Designing a minibinder against shikimate kinase

A phenylalanine on a helix of the target is the landmark of this site, which also takes in loops and several charged side chains. The target is shikimate kinase from Lentisphaerota, and the binder is a helical minibinder of 82 residues. All structures and binding outcomes here come from computation, not measurement.

Target sequence: MSIQNIVLIGMPGSGKSVLGKLLSSRLGKVFVDTDALVEAAAGLSIAAIFAEHGEAEFRRLESLQVQHCSERQGLVIATGGGIVLDPGNVTLLKKHGRLYYLQRELNLLARQGRPLSCSAAALMELFERRAPLYLKAADCLVDNNADIETALQQIMDDYRENTADQWPQS

Starting binder: DNEWLEKQIEDMLKILKKNKDNSSIEYAFETLLEIIYDKEGYDNPFADELRDAIAEFLANGGKVDPEFIKALEEILEKIRSQ

Predicted structure:
Amino acid sequence: MSIQNIVLIGMPGSGKSVLGKLLSSRLGKVFVDTDALVEAAAGLSIAAIFAEHGEAEFRRLESLQVQHCSERQGLVIATGGGIVLDPGNVTLLKKHGRLYYLQRELNLLARQGRPLSCSAAALMELFERRAPLYLKAADCLVDNNADIETALQQIMDDYRENTADQWPQS
Amino acid sequence: DNEWLEKQIEDMLKILKKNKDNSSIEYAFETLLEIIYDKEGYDNPFADELRDAIAEFLANGGKVDPEFIKALEEILEKIRSQ
């Protein structure tokens, strides 16, 4: 029972990075972002990796960073939205981590009041492909449709209840 | 802090100015659109502008034209003037 990592999964725009930074600050953990780790390892932006080396290389680098994170403890890990496409990534992340699926309604992801664009249609298609994978991977479902403090408290309560990990005293 | 967005736009411009006209550019920018949605909230107007520009590029069949490049350069200038 050595769960000491918090792993955030979910759709693009579900708040993984924002929530992850707040959680890490609140719990005295180190925040990492798998996309940032891929960029650091490659010495290239994500745009450059895809254009020069292709998607397969990005996914390979992504899986290597997941493997590296899976051997560490004391992390809050914000994952790329496609991390769940490889079940090996999920298995590795669960080694020392508890997976939180940040759920957000598609109308909130597509931000109300903006003109319709093809990016809204792309989000809908992506959701249809990925929602079953997020549901299968998650240890806990988190409602991120209200304020961010509510989601933070839900994760912190679940983590305290379901792990032996202690967060730092102030 | 828009440092990550700035880096992505700079590299997009480098790739586009190399006169690449293949499906790998279209695929790369489709995946980048997804990642920008993942990393940036809806309260960042520069991320909003970038997502819209990429989406329009993709809707136009991934055709690189001066207006797309100009749109990217304008977003970059706005970020740098912060």

Each step makes swaps in the parent sequence, meaning the best binder so far.

Problem. The swaps are Y to K at position 37 and A to L at position 55. Binder Y37, in helix 2, rests against target P12, S119 and L123, while binder A55, in helix 3, meets target S119. Is the variant predicted to improve on the parent sequence?

Solution. No, it is predicted to be worse and is dropped. No reliable pose emerges. Charge in a largely nonpolar spot or crowding at position 55 could be responsible.

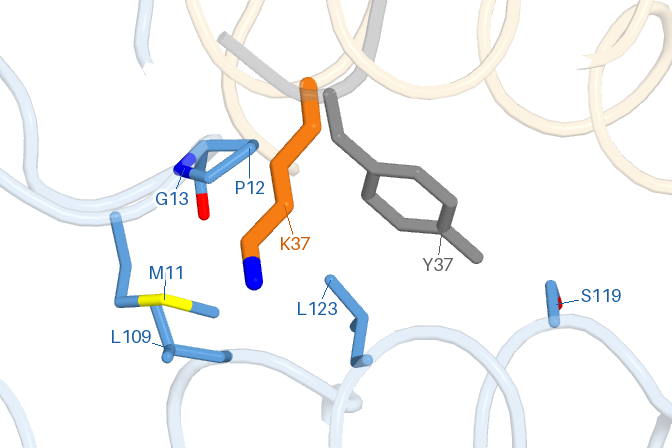
Y to K at position 37, overlaid on the parent's pose, with the old side chain gray, the new one orange and target residues including P12, S119 and L123 blue. In every panel, a dashed line is a polar contact in that particular model; the discussion ignores those that don't recur across predictions.

Problem. Take I to M at position 35 and Y to W at position 42. Binder I35, in helix 2, touches target I46, and the loop tyrosine touches target L109 and R111. How would this variant fare?

Solution. Its predicted binding is about on par, so the parent stays. Methionine adds target D35, while tryptophan keeps target L109 but loses a hydrogen bond to its backbone. Gains and losses may cancel.

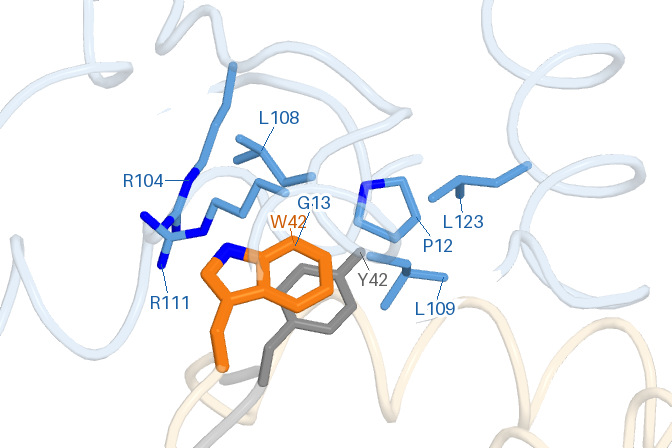
Y to W at position 42, with target L109, R111 and L123.

Problem. The swaps are Y to N at position 27 and L to S at position 32, both in helix 2. The tyrosine hydrogen-bonds to target E55, and the leucine grazes target A47. Would the variant be preferred?

Solution. No, the two are predicted to bind about equally, and the parent stays. Asparagine only brushes target F50, and serine target A47, suggesting that neither original side chain is essential in this parent.

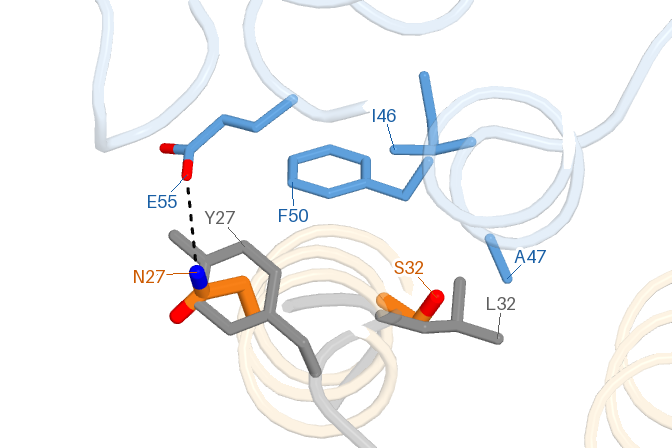
Y to N at position 27 and L to S at position 32, with target A47, F50 and E55.

Problem. This step makes I to K at position 35 and D to Y at position 38. The isoleucine touches target I46, while the aspartate, late in helix 2, meets target P12 and forms a salt bridge with target K16. Is binding compromised?

Solution. Yes, predicted binding suffers, and the swaps are discarded. The variant cannot be placed with confidence. Lysine may suit a nonpolar neighbour poorly, and tyrosine replaces a small acid with a bulky ring.

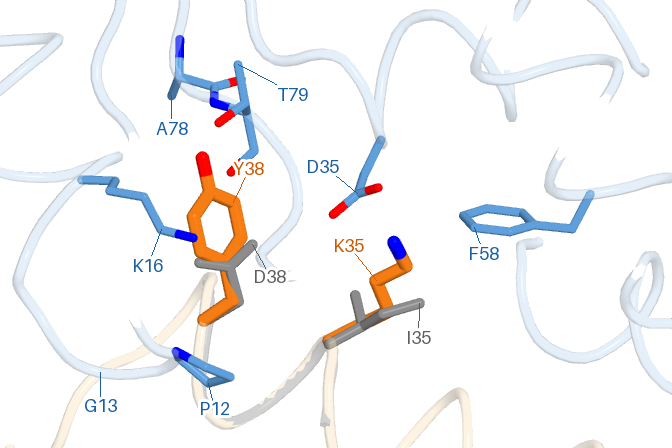
D to Y at position 38 and I to K at position 35, overlaid on the parent's pose, with target P12, K16 and D35.

Problem. The swap is Y to D at position 42, removing a loop ring that lies against target L109 and R111. Does the variant bind less well?

Solution. No, it is expected to bind about as well, and the parent is retained. Aspartate finds no lasting partner, so the tyrosine's contacts appear dispensable.

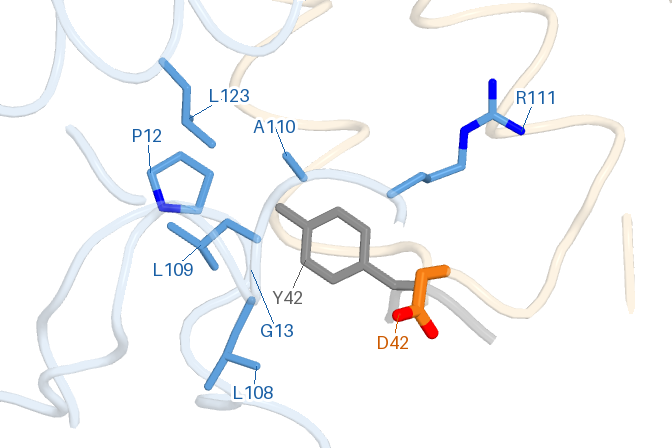
Y to D at position 42, with target L109 and R111.

Problem. Consider L to Q at position 33 and K to F at position 39. The leucine, in helix 2, has no stable target contact, and the loop lysine skims target D33. Is binding diminished?

Solution. Yes, it is diminished in the prediction, and neither swap is kept. No dependable pose results, and the old contacts do not explain the loss.

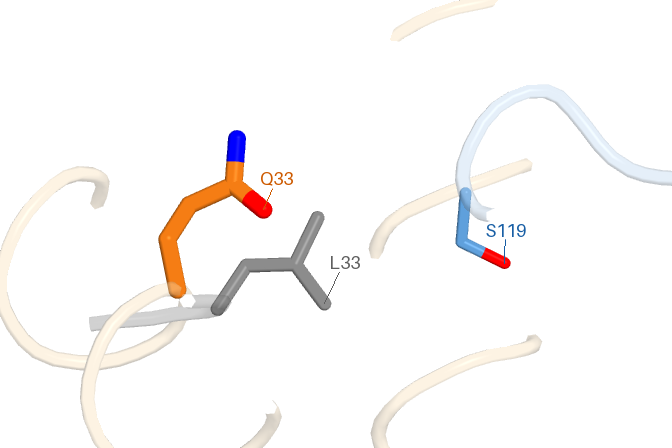
L to Q at position 33, overlaid on the parent's pose, with target S119.

Problem. The swaps are E to K at position 34 and K to R at position 39. The glutamate, in helix 2, touches target L126 and pairs with target R130, while the lysine grazes target D33. Is an improvement predicted?

Solution. No, the prediction is a setback, so the parent stands. The pose is uncertain, but a positive charge facing target R130 is a plausible cause.

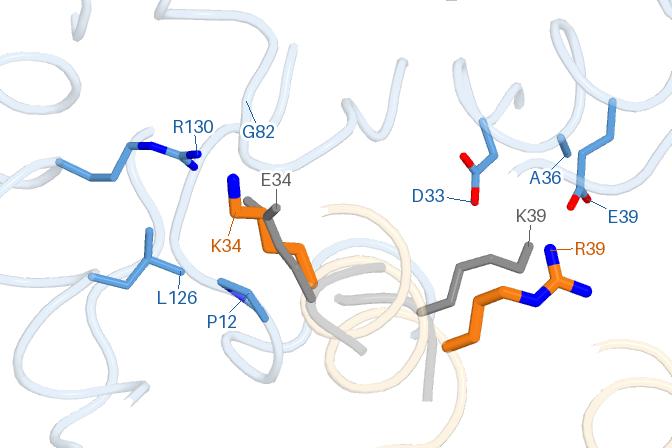
E to K at position 34 and K to R at position 39, with target D33, L126 and R130.

Problem. This step combines E to D at position 34, R to L at position 51 and A to L at position 59. The glutamate meets target L126 and R130. In helix 3, the arginine has no regular target partner and the alanine brushes target C118. How would the variant fare?

Solution. It is predicted to bind better and becomes the parent sequence. Binder D34 keeps the salt bridge and touches target P12. Binder L51 makes only glancing contact, while binder L59 settles against target C118, A121 and A122. Added packing may outweigh the lost bridge between binder D38 and target K16, though no swap is tested alone.

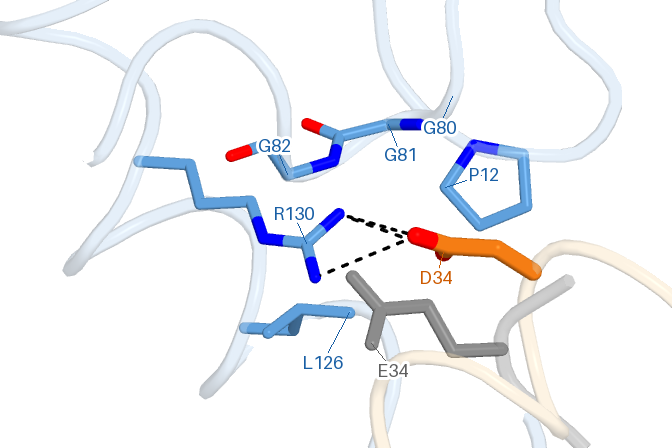
E to D at position 34, with target P12, L126 and R130.

Problem. The swaps are K to M at position 14, L to F at position 32 and A to P at position 55. The lysine, in helix 1, skims target A51, the leucine now meets target I46 and A47, and the alanine meets target C118 and S119. Would the variant be preferred?

Solution. No, the parent is predicted to bind better and stays. No trustworthy pose is found. Proline may disrupt helix 3, or phenylalanine may crowd the interface.

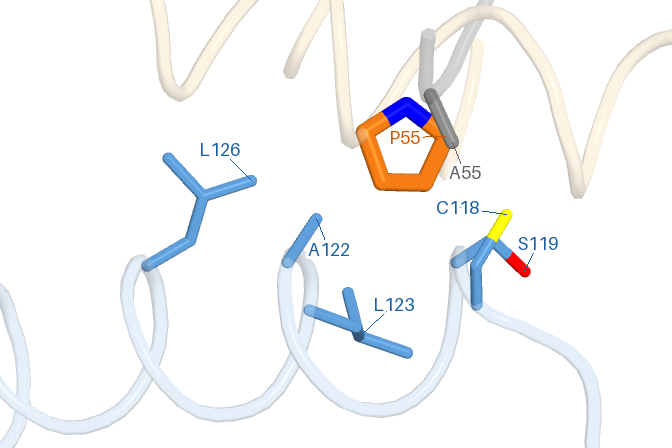
A to P at position 55, with target C118 and S119.

Problem. The swap is K to Y at position 20, a loop site with no consistent target contact. Does it compromise binding?

Solution. It does not. Predicted binding strengthens greatly, and the swap is carried forward. Tyrosine hydrogen-bonds to the backbone of target F50, A51 and G54 and lies against that glycine. Its ring and hydroxyl probably anchor the loop at the end of a target helix, where backbone groups are exposed.

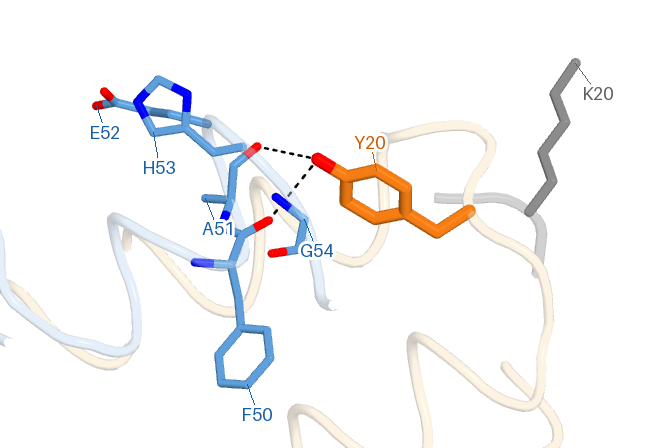
K to Y at position 20, with target F50, A51 and G54.

Problem. Take E to D at position 40, A to G at position 55 and E to K at position 56. Binder E40, in a loop, has no firm target contact, binder A55 touches target S119, and binder E56 grazes target C118. Does the variant bind less well?

Solution. Yes, far less well by prediction, so it is dropped. None of the new residues holds a target contact. Glycine may both remove packing and loosen helix 3, but its share is unknown.

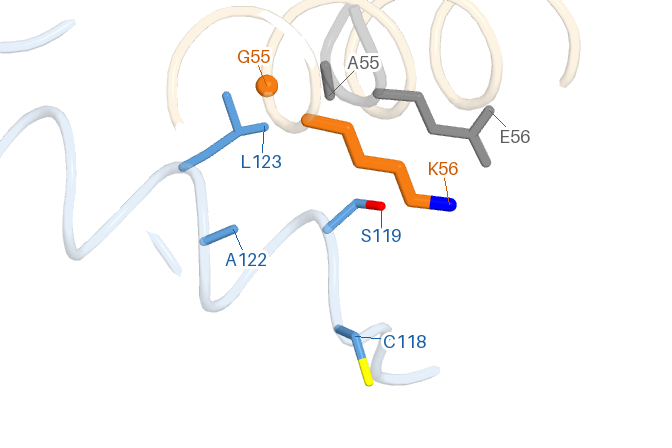
A to G at position 55 and E to K at position 56, with target C118 and S119.

Problem. The swaps are Y to N at position 27, D to S at position 38 and A to L at position 47. The tyrosine now nestles among target F50, E55, F58 and R59, and the aspartate meets target P12 and the G13 backbone. The alanine, in helix 3, has no lasting target contact. Is binding diminished?

Solution. Yes, computed binding falls sharply, and the parent stays. The binder shifts, asparagine retains only target E55, and neither serine nor leucine engages. The same asparagine is tolerated earlier, so either the other swaps matter or the ring counts for more in this parent.

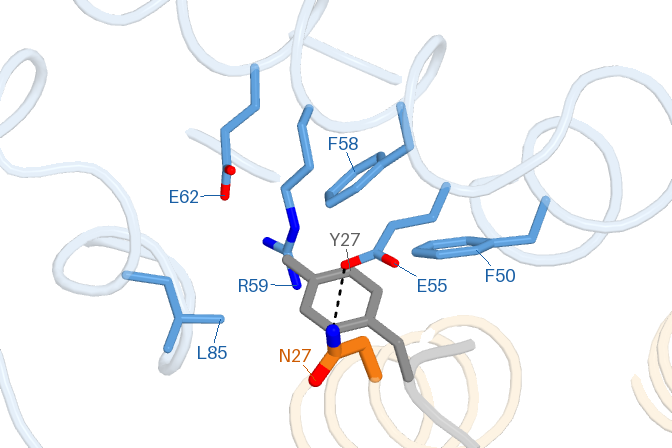
Y to N at position 27, with target F50, E55, F58 and R59.

Problem. This step makes D to T at position 34 and L to I at position 51. The aspartate touches target P12 and pairs with target R130, while the leucine skims target R111 and S119. Is an improvement predicted?

Solution. No, predicted binding is roughly equal, and the parent is retained. Threonine keeps target P12 without the salt bridge, and isoleucine remains peripheral. The bridge therefore seems optional.

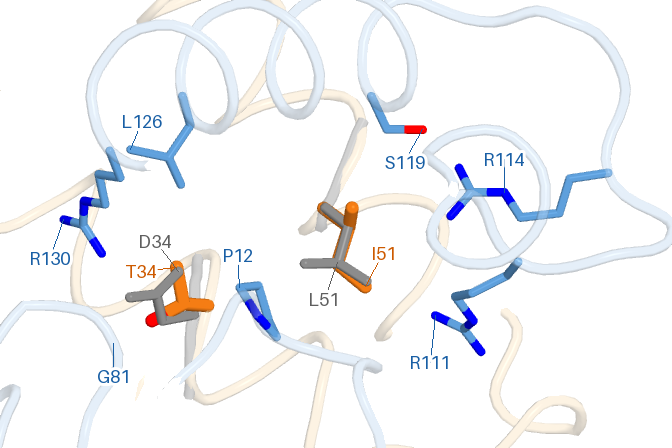
D to T at position 34 and L to I at position 51, with target P12, R114 and R130.

Problem. The swap is D to E at position 52, in helix 3, where aspartate hydrogen-bonds to target S119. How would this variant fare?

Solution. It is predicted to fare far worse and is discarded. Glutamate gains contacts along target L116 to S119, but the pose moves and binder D11 loses target A47 and A48. The longer side chain may win local bonds at the expense of overall fit.

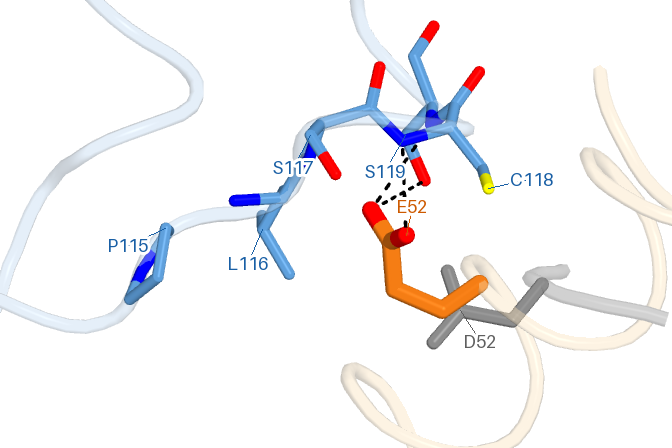
D to E at position 52, with target L116, S117, C118 and S119.

Problem. The swaps are E to K at position 26 and Y to M at position 37, both in helix 2. The glutamate has no stable target partner, and the tyrosine now meets target P12, G13 and L109. Would the variant be preferred?

Solution. Yes, it is predicted to bind better, and both swaps are kept. Methionine fits against target P12, L109 and L123, and binder D38 regains its bridge to target K16. The new lysine sits near the like charge of target R129. Flexible nonpolar packing may explain the gain, though the swaps are not tested separately.

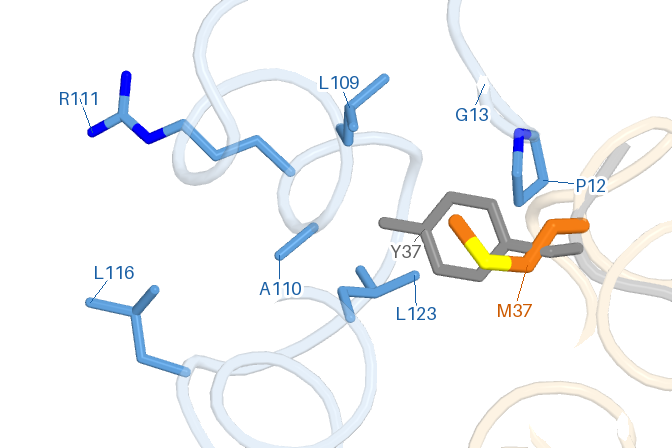
Y to M at position 37, with target P12, L109 and L123.

This variant is the best overall, with a confidently modelled interface and far better predicted binding than the start. Its changed residues are Y20, K26, D34, M37, L51 and L59.

Final binder: DNEWLEKQIEDMLKILKKNYDNSSIKYAFETLLDIIMDKEGYDNPFADELLDAIAEFLLNGGKVDPEFIKALEEILEKIRSQ

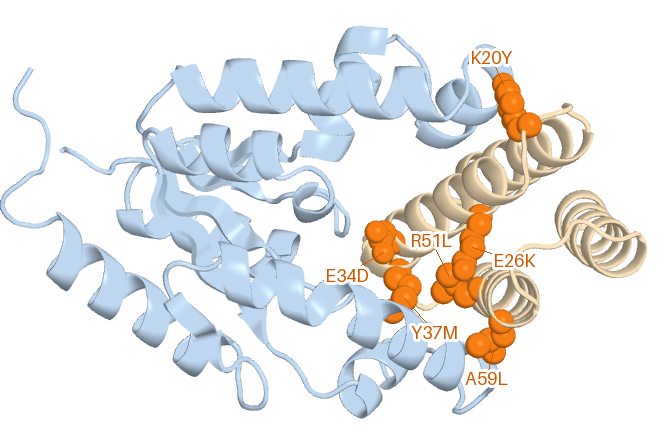
The final complex, with the target pale blue, the binder pale orange and side chains that differ from the start as orange spheres.

The predictions most clearly favor tyrosine at binder position 20, reaching the target backbone around G54. Nearby, binder I15, Y27, A28 and T31 cover target F50. With less certainty, since the swaps come in groups, they favor nonpolar side chains at 35, 37 and 59, aspartate at 38 facing target K16, and alanine at 55. Position 34 accepts aspartate or threonine, and position 42 is tolerant. The predictions argue against lengthening aspartate 52 and, from combined swaps only, against lysine at 34, 35 or 37 and leucine, proline or glycine at 55.